Mutating a minibinder against a tetratricopeptide repeat protein

The target is a tetratricopeptide repeat protein from a Planctomycetales bacterium.

Target sequence: MNIFNWLKSRFSRRGNLLSLYRRGLARAKKHDHQGAIDDYSVAIDVPDAPVDVKAMALFNRALVHLASGDFTRGVDDLHTVLAMNEAPATVKKMARQKLAKRESRLRKANV

Starting binder: SDDEELEGKVQIFKSGNRVYVVYDYDEFTYIEPLEAEEDNPSIEVIIELVKDLIEELEEEAEEEGDEFLEIIVELLKERLEKIENGKEVVFDLN

Backbone model:
């Protein structure tokens, strides 16, 4: 085992941001929408955040916004994910699916 | 009804040198990226990565009393057992 790689992983920005992202997920699960948004937003706003962490946080922030009825912010976050050239294909696929689902709901008359 | 927030399936996808553990549950999606040393990791490497994740999540679930992580751990163990027995495969999202 390379001790420098172990130390780097333990103190990496990526690892810290993943931990914050996971807390956001736990808060979203408990319906603490603002807490989840706050955690995701910190991960999104860190300069030079790893692209995959940023994309995942944006995607899940979008879901919380949609669940909260803030459709504008939710859709904007999904489009931001799709605009990220280096974002993981898995995350972009899910973003497209959620956008398609939202568009379908908009075409139906809302009461 | 969604009284049982434990329903859902864990899926494992690979793309490049990353392995994604995904649990899609209605209003949120758990996505955990695992990093392999090389692109297109073998099934044996993916199994090791998932086992490492399970250990990490078990420790965190116990320390925090996090029922959500306990659910993911249980689903991952079930999925991994099927993969090890050749009954299921890892999805390639390319």
């Amino acid at each position: 085992m390379n001790i420098f790689n172990w130390l780097k992983s333990r103190f990496s920005r990526r690892g810290n941001l993943l931990s914050l992202y996971r807390r956001g997920l736990a808060r979203a699960k408990k319906h603490d929408h603002q807490g989840a948004i706050d955690d995701y937003s910190v991960a999104i706003d860190v300069p030079d955040a790893p692209v995959d962490v940023k994309a995942m946080a944006l995607f899940n922030r979008a879901l919380v916004h949609l669940a909260s009825g803030d459709f504008t912010r939710g859709v904007d976050d999904l489009h931001t994910v799709l605009a990220m050239n280096e974002a993981p294909a898995t995350v972009k696929k899910m973003a497209r699916q959620k956008l398609a689902k939202r568009e379908s709901r908009l075409r139906k008359a809302n009461v | 009804s969604d009284d049982e927030e434990l329903e859902g399936k864990v899926q494992i996808f690979k793309s490049g040198n990353r392995v994604y553990v995904v649990y899609d549950y209605d209003e949120f999606t758990y996505i955990e990226p695992l990093e392999a040393e090389e692109d297109n990791p073998s099934i044996e490497v993916i199994i090791e990565l998932v086992k490492d994740l399970i250990e990490e999540l078990e420790e965190e679930a116990e320390e925090e009393g996090d029922e959500f992580l306990e659910i993911i751990v249980e689903l991952l163990k079930e999925r991994l057992e099927k993969i090890e027995n050749g009954k299921e495969v890892v999805f390639d999202l390319n």

Nothing here is measured: every structure and every effect on binding is a model's prediction.

The starting binder is our first reference. Its loop residue L93 rests against the target's T90. Would L93I make it better?

Prediction: Probably not; it looks unchanged. I93 touches the target's A89 as well as T90, but one greasy side chain seems about as useful here as the other. The reference stays.

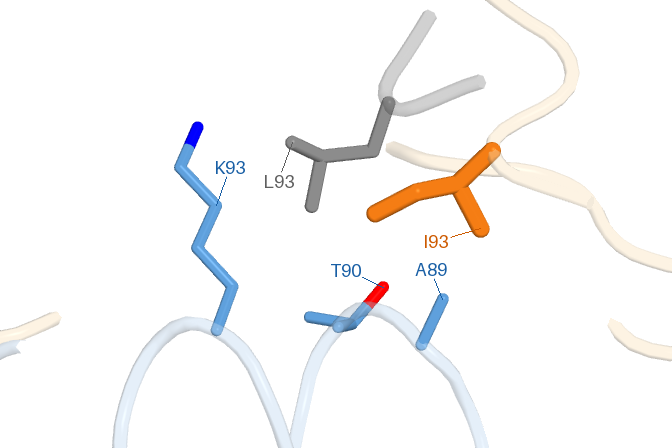
L93I beside target A89, T90 and K93, with the old side chain gray, the new one orange and target residues blue. The close-ups each come from a single predicted structure, whose polar contacts are dashed; the text follows the consensus of the predictions, so the two can differ.

The binder's Y30, on the third strand, lies against the target's L25, while its loop residue K87 has no lasting contact. True or false: the Y30L, K87E mutant is predicted to bind less tightly than the reference.

Prediction: True. The mutant finds no reliable placement on the target, so there are no contacts to interpret, and neither mutation can be singled out.

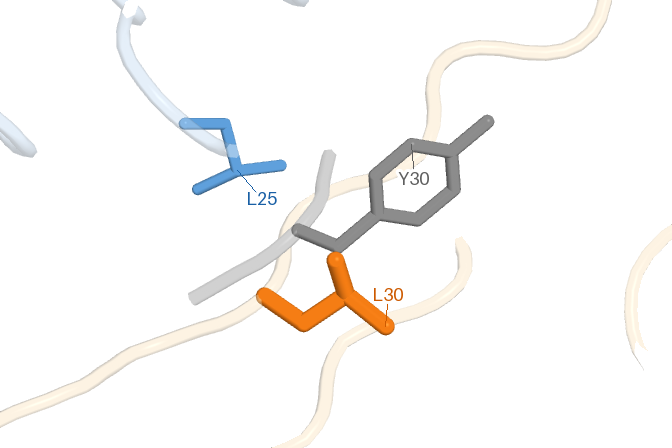
Y30L beside target L25.

The binder's Y20, on the second strand, touches the target's P88. Its I31, on the third, nestles against target M56, F59 and M94 and makes a backbone hydrogen bond to Y21. A colleague expects Y20R with I31N to weaken binding. Do you agree?

Prediction: Yes, and by a wide margin, with no convincing bound arrangement. A polar asparagine plausibly suits that hydrophobic patch badly, though the arginine may share the blame.

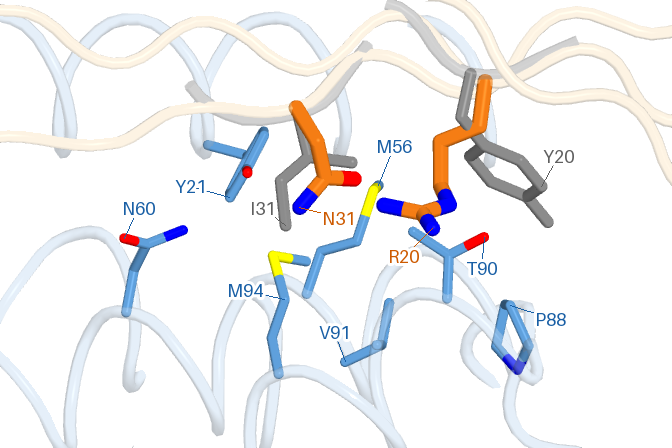
I31N and Y20R, laid onto the earlier design's pose, with target Y21, M56, P88 and M94.

On the binder's second strand, V22 just grazes the target's T90 and M94. Would V22E be an improvement?

Prediction: Probably not; it looks worse, and its position on the target is uncertain. A likely cost is shielding a carboxylate from water beside a methionine, which offers no compensating charge.

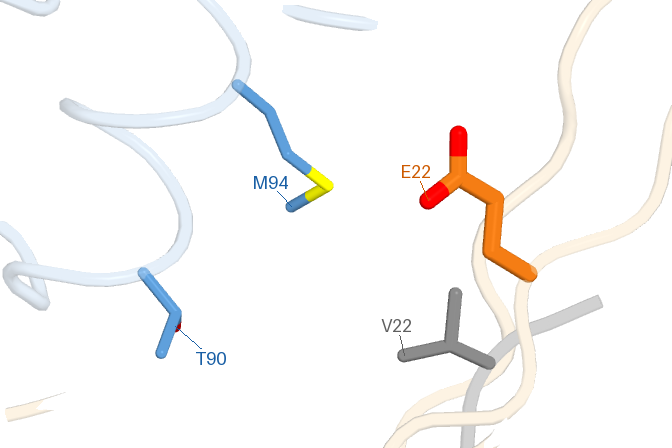
V22E beside target T90 and M94.

Return to the binder's I31, seated against target M56, F59 and M94. True or false: I31Y alone lowers the predicted affinity.

Prediction: True. No dependable complex emerges. Tyrosine is bulkier and carries a polar hydroxyl, so the patch presumably prefers a compact, wholly nonpolar side chain.

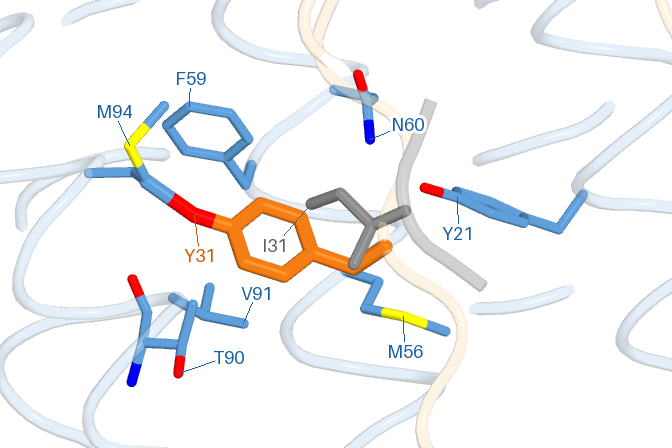
I31Y among target residues including Y21, M56, F59 and M94.

The binder's V22 skims target T90 and M94, and its F68, in the third helix, leans on target K29. My colleague expects the V22M, F68D mutant to bind more poorly. What is your opinion?

Prediction: No, it binds more strongly, and it becomes the reference. M22 only brushes M94 and D68 holds no contact, but the whole binder shifts. Its Y20 leaves target P88 to hydrogen-bond with D52, and its F13 and R18 settle against target T90 and R14, although its T29 loses a backbone hydrogen bond to N60. The new seating may explain the gain; we cannot say which mutation drives it.

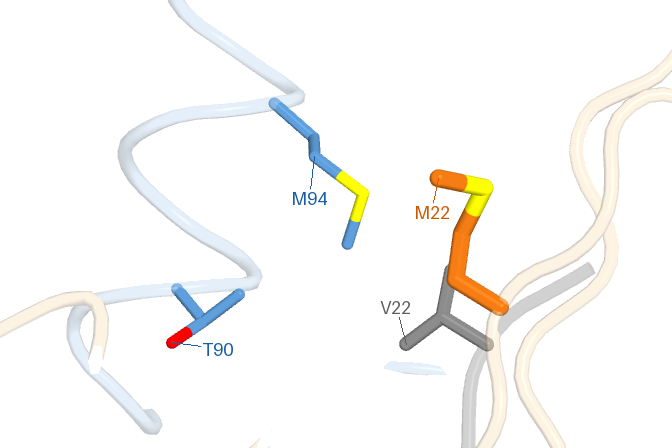
V22M beside target T90 and M94.

The binder's L93 still rests on the target's T90. Would L93E make the binder better?

Prediction: Probably yes, and greatly. E93 lies against target P88 and A89 and hydrogen-bonds to the backbone of A89 and T90, as well as to the T90 side chain. These residues begin a helix, where backbone NH groups lack partners and a negative charge is welcome, so the glutamate probably acts as a cap. This mutant is the new reference.

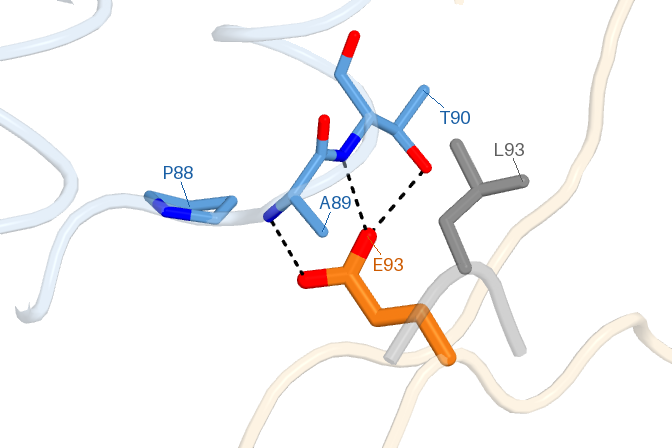
L93E with target P88, A89 and T90, the old binder laid onto the new pose.

The binder's loop residue E35 forms a salt bridge with the target's R14 and touches L18. True or false: E35K is expected to loosen binding.

Prediction: True, and markedly. The salt bridge is gone, K35 sits against the target's positively charged R22, and the binder's I31 loses touch with target F59. Trading attraction for repulsion on this arginine-rich helix is the likely cause.

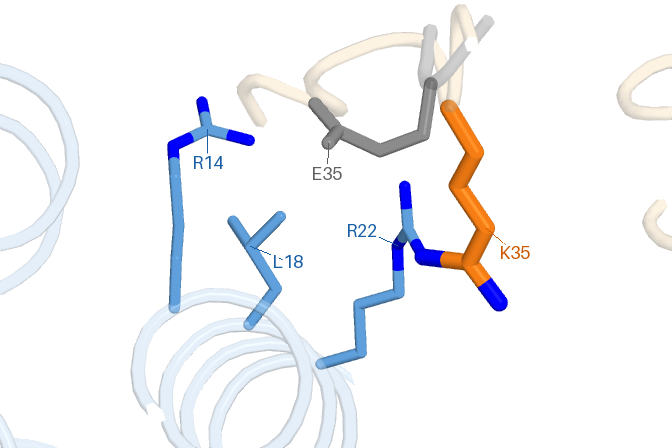
E35K with target R14, L18 and R22.

The binder's Y20 now hydrogen-bonds to the target's D52 and lies against D52 and M56. Is my colleague right to expect poorer binding from Y20F?

Prediction: Yes, much poorer. F20 still touches both residues but has no hydroxyl to offer D52, and the binder's P33 loses a backbone hydrogen bond to target R22. Since only the hydroxyl is removed, its bond to the aspartate appears important.

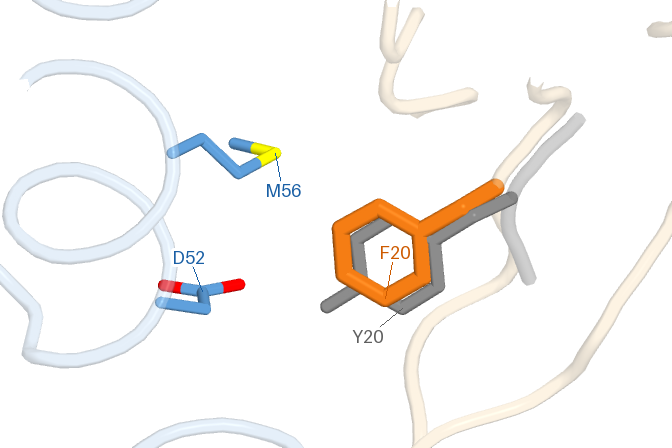
Y20F beside target D52 and M56.

Take the binder's Y20, on target D52 and M56, together with its E35, on target R14 and L18. Would Y20N with E35F help?

Prediction: Probably not; it looks far worse, with no trustworthy docking. Asparagine can donate a hydrogen bond but may be too short to replace tyrosine, and phenylalanine cannot form a salt bridge. Either loss could be responsible.

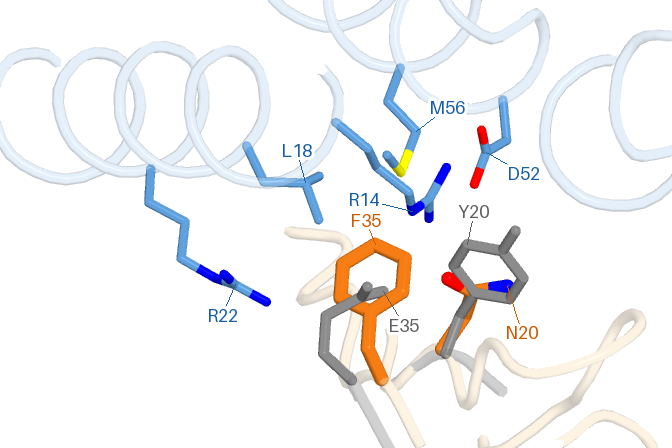
E35F and Y20N, laid onto the earlier design's pose, with target R14, L18, R22, D52 and M56.

The binder's loop residue F91 only grazes target T90, while its Y20 bonds to D52. True or false: Y20F with F91Y is predicted to bind less tightly than the reference.

Prediction: True, far less tightly. Y91 still scarcely reaches T90, and F20 keeps only its contact with M56. The binder's E56 gains a salt bridge to target R22, but that evidently fails to compensate. Y20F alone does similar damage, so the missing hydroxyl is the probable cause.

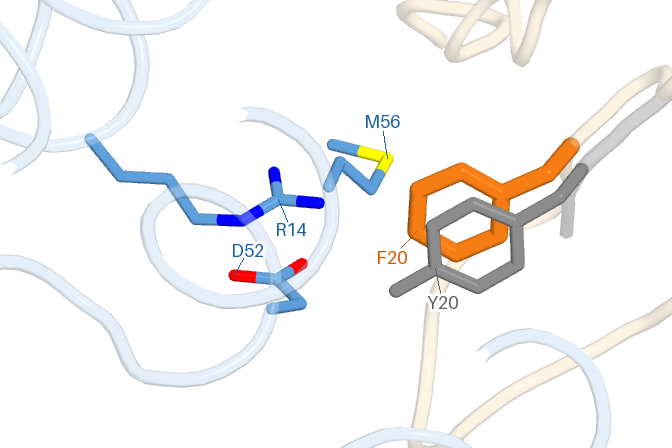
Y20F with target R14, D52 and M56.

The binder's E88 sits in a loop and has no regular partner on the target. My colleague expects E88Y to weaken binding. Would you?

Prediction: Your colleague is right. Y88 finds no partner either. The binder's E93 slips off target P88, which hints at a disturbed loop, but the contacts give no clear explanation.

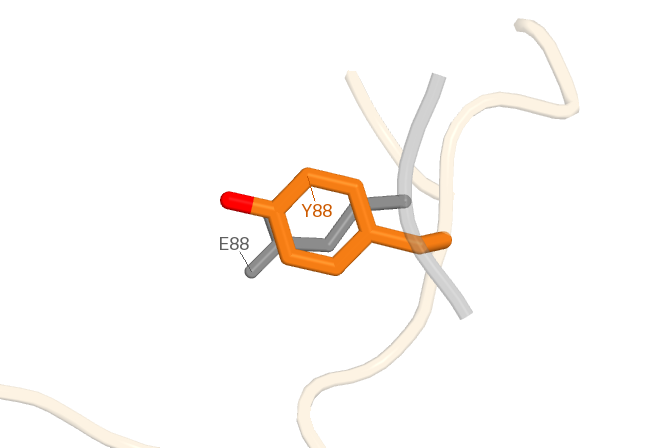
E88Y, with no target residue close enough to be drawn.

The binder's Y30 now lies against target L25 and K29, and its loop residue E38 makes no persistent contact. Would Y30L with E38S make the binder better?

Prediction: Probably, yes, and this mutant becomes the reference. L30 keeps both contacts, while S38 stays clear of the target. The binder's E64 gains a salt bridge to target K30, and its E27 and E32 meet target A67 and L25. The smaller leucine may let the surfaces settle together, but neither mutation is tested alone. Y30L also belongs to an earlier losing pair, so its companion mutation or the surrounding design seems to matter.

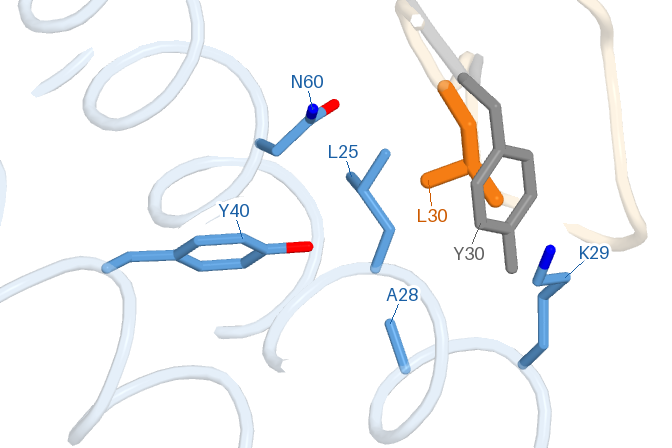
Y30L among target L25, A28, K29, Y40 and N60.

The binder's E93 touches target P88 and A89 and hydrogen-bonds to A89 and T90 at the start of their helix. True or false: E93N reduces the modelled affinity.

Prediction: True. N93 retains a hydrogen bond to T90 but loses the backbone bonds and the packing. Being shorter and neutral, it probably makes a poorer cap.

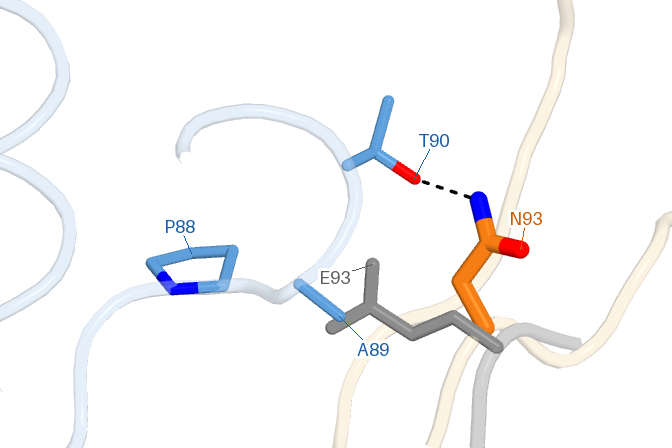
E93N with target P88, A89 and T90.

On the binder's second strand, Y23 hydrogen-bonds to the target's K29 in the earlier complexes' contact region. My colleague expects Y23V to bind more poorly. Is that so?

Prediction: Yes, far more poorly. V23 no longer reaches the target, and the binder shifts. Its D24 pairs with target K98 and its E27 bonds to H31 and H33, but its S15, Y25 and F28 lose contact with target P88, K29 and L63, respectively. The tyrosine's length and hydroxyl probably help hold the binder in register.

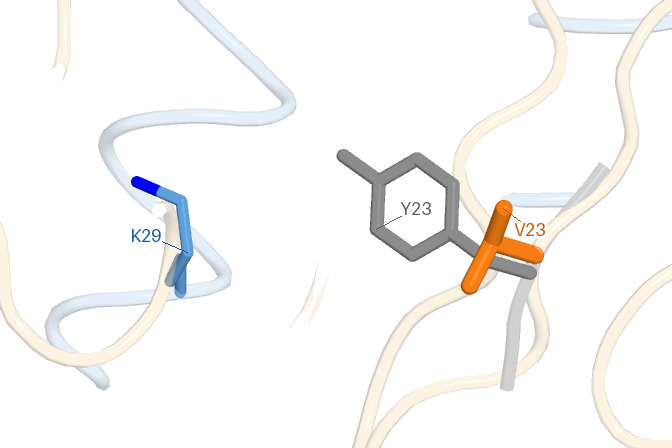
Y23V with target K29.

Consider the binder's E93 again, hydrogen-bonded to target A89 and T90. Would E93K be an improvement?

Prediction: Probably not; it looks far worse. K93 merely brushes A89. Its ammonium group cannot accept hydrogen bonds from the backbone, and a positive charge is likely unwelcome at the start of a helix.

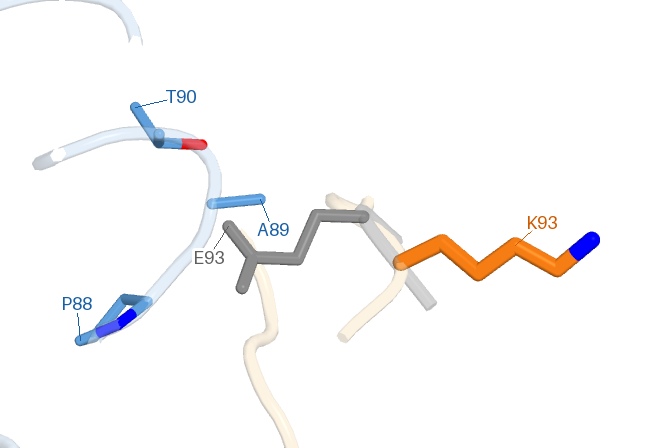
E93K with target P88, A89 and T90.

The best design carries V22M, Y30L, E38S, F68D and L93E. It is predicted to bind far better than the starting binder, with a confidently modelled interface.

Final binder: SDDEELEGKVQIFKSGNRVYVMYDYDEFTLIEPLEAESDNPSIEVIIELVKDLIEELEEEAEEEGDEDLEIIVELLKERLEKIENGKEVVFDEN

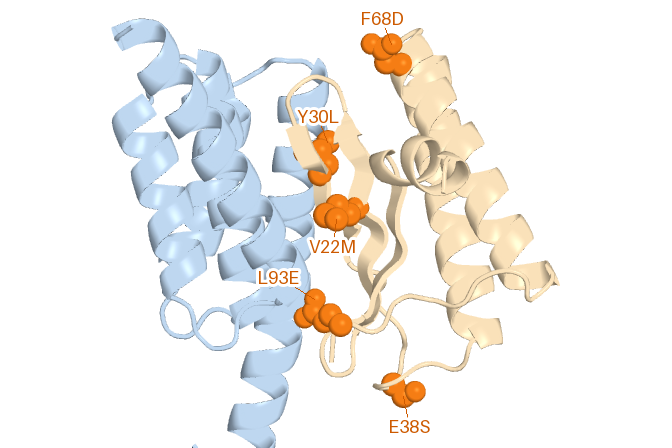
The final complex, target pale blue and binder pale orange, with side chains that differ from the start as orange spheres.

So what does this target want? The predictions favor a binder strand laid across its helices, with a compact hydrophobic residue at binder position 31 against target M56, F59 and V91. The binder's F28 and L30 extend that packing, and a nonpolar side chain at 22 suits target T90 and M94.

Around this core, the predictions favor precise polar partners on the binder: glutamate at 93 to cap the target helix at A89 and T90, glutamate at 35 for target R14, tyrosine at 20 for target D52, and tyrosine at 23 for target K29. The binder's E32, E60 and E64 also pair with target R22, K29 and K30, though they are not tested by mutation.

They argue against lysine at binder positions 35 or 93, a carboxylate at 22, a bulky or polar residue at 31, and replacing the tyrosine at 20 or 23 with a side chain that cannot make its hydrogen bond.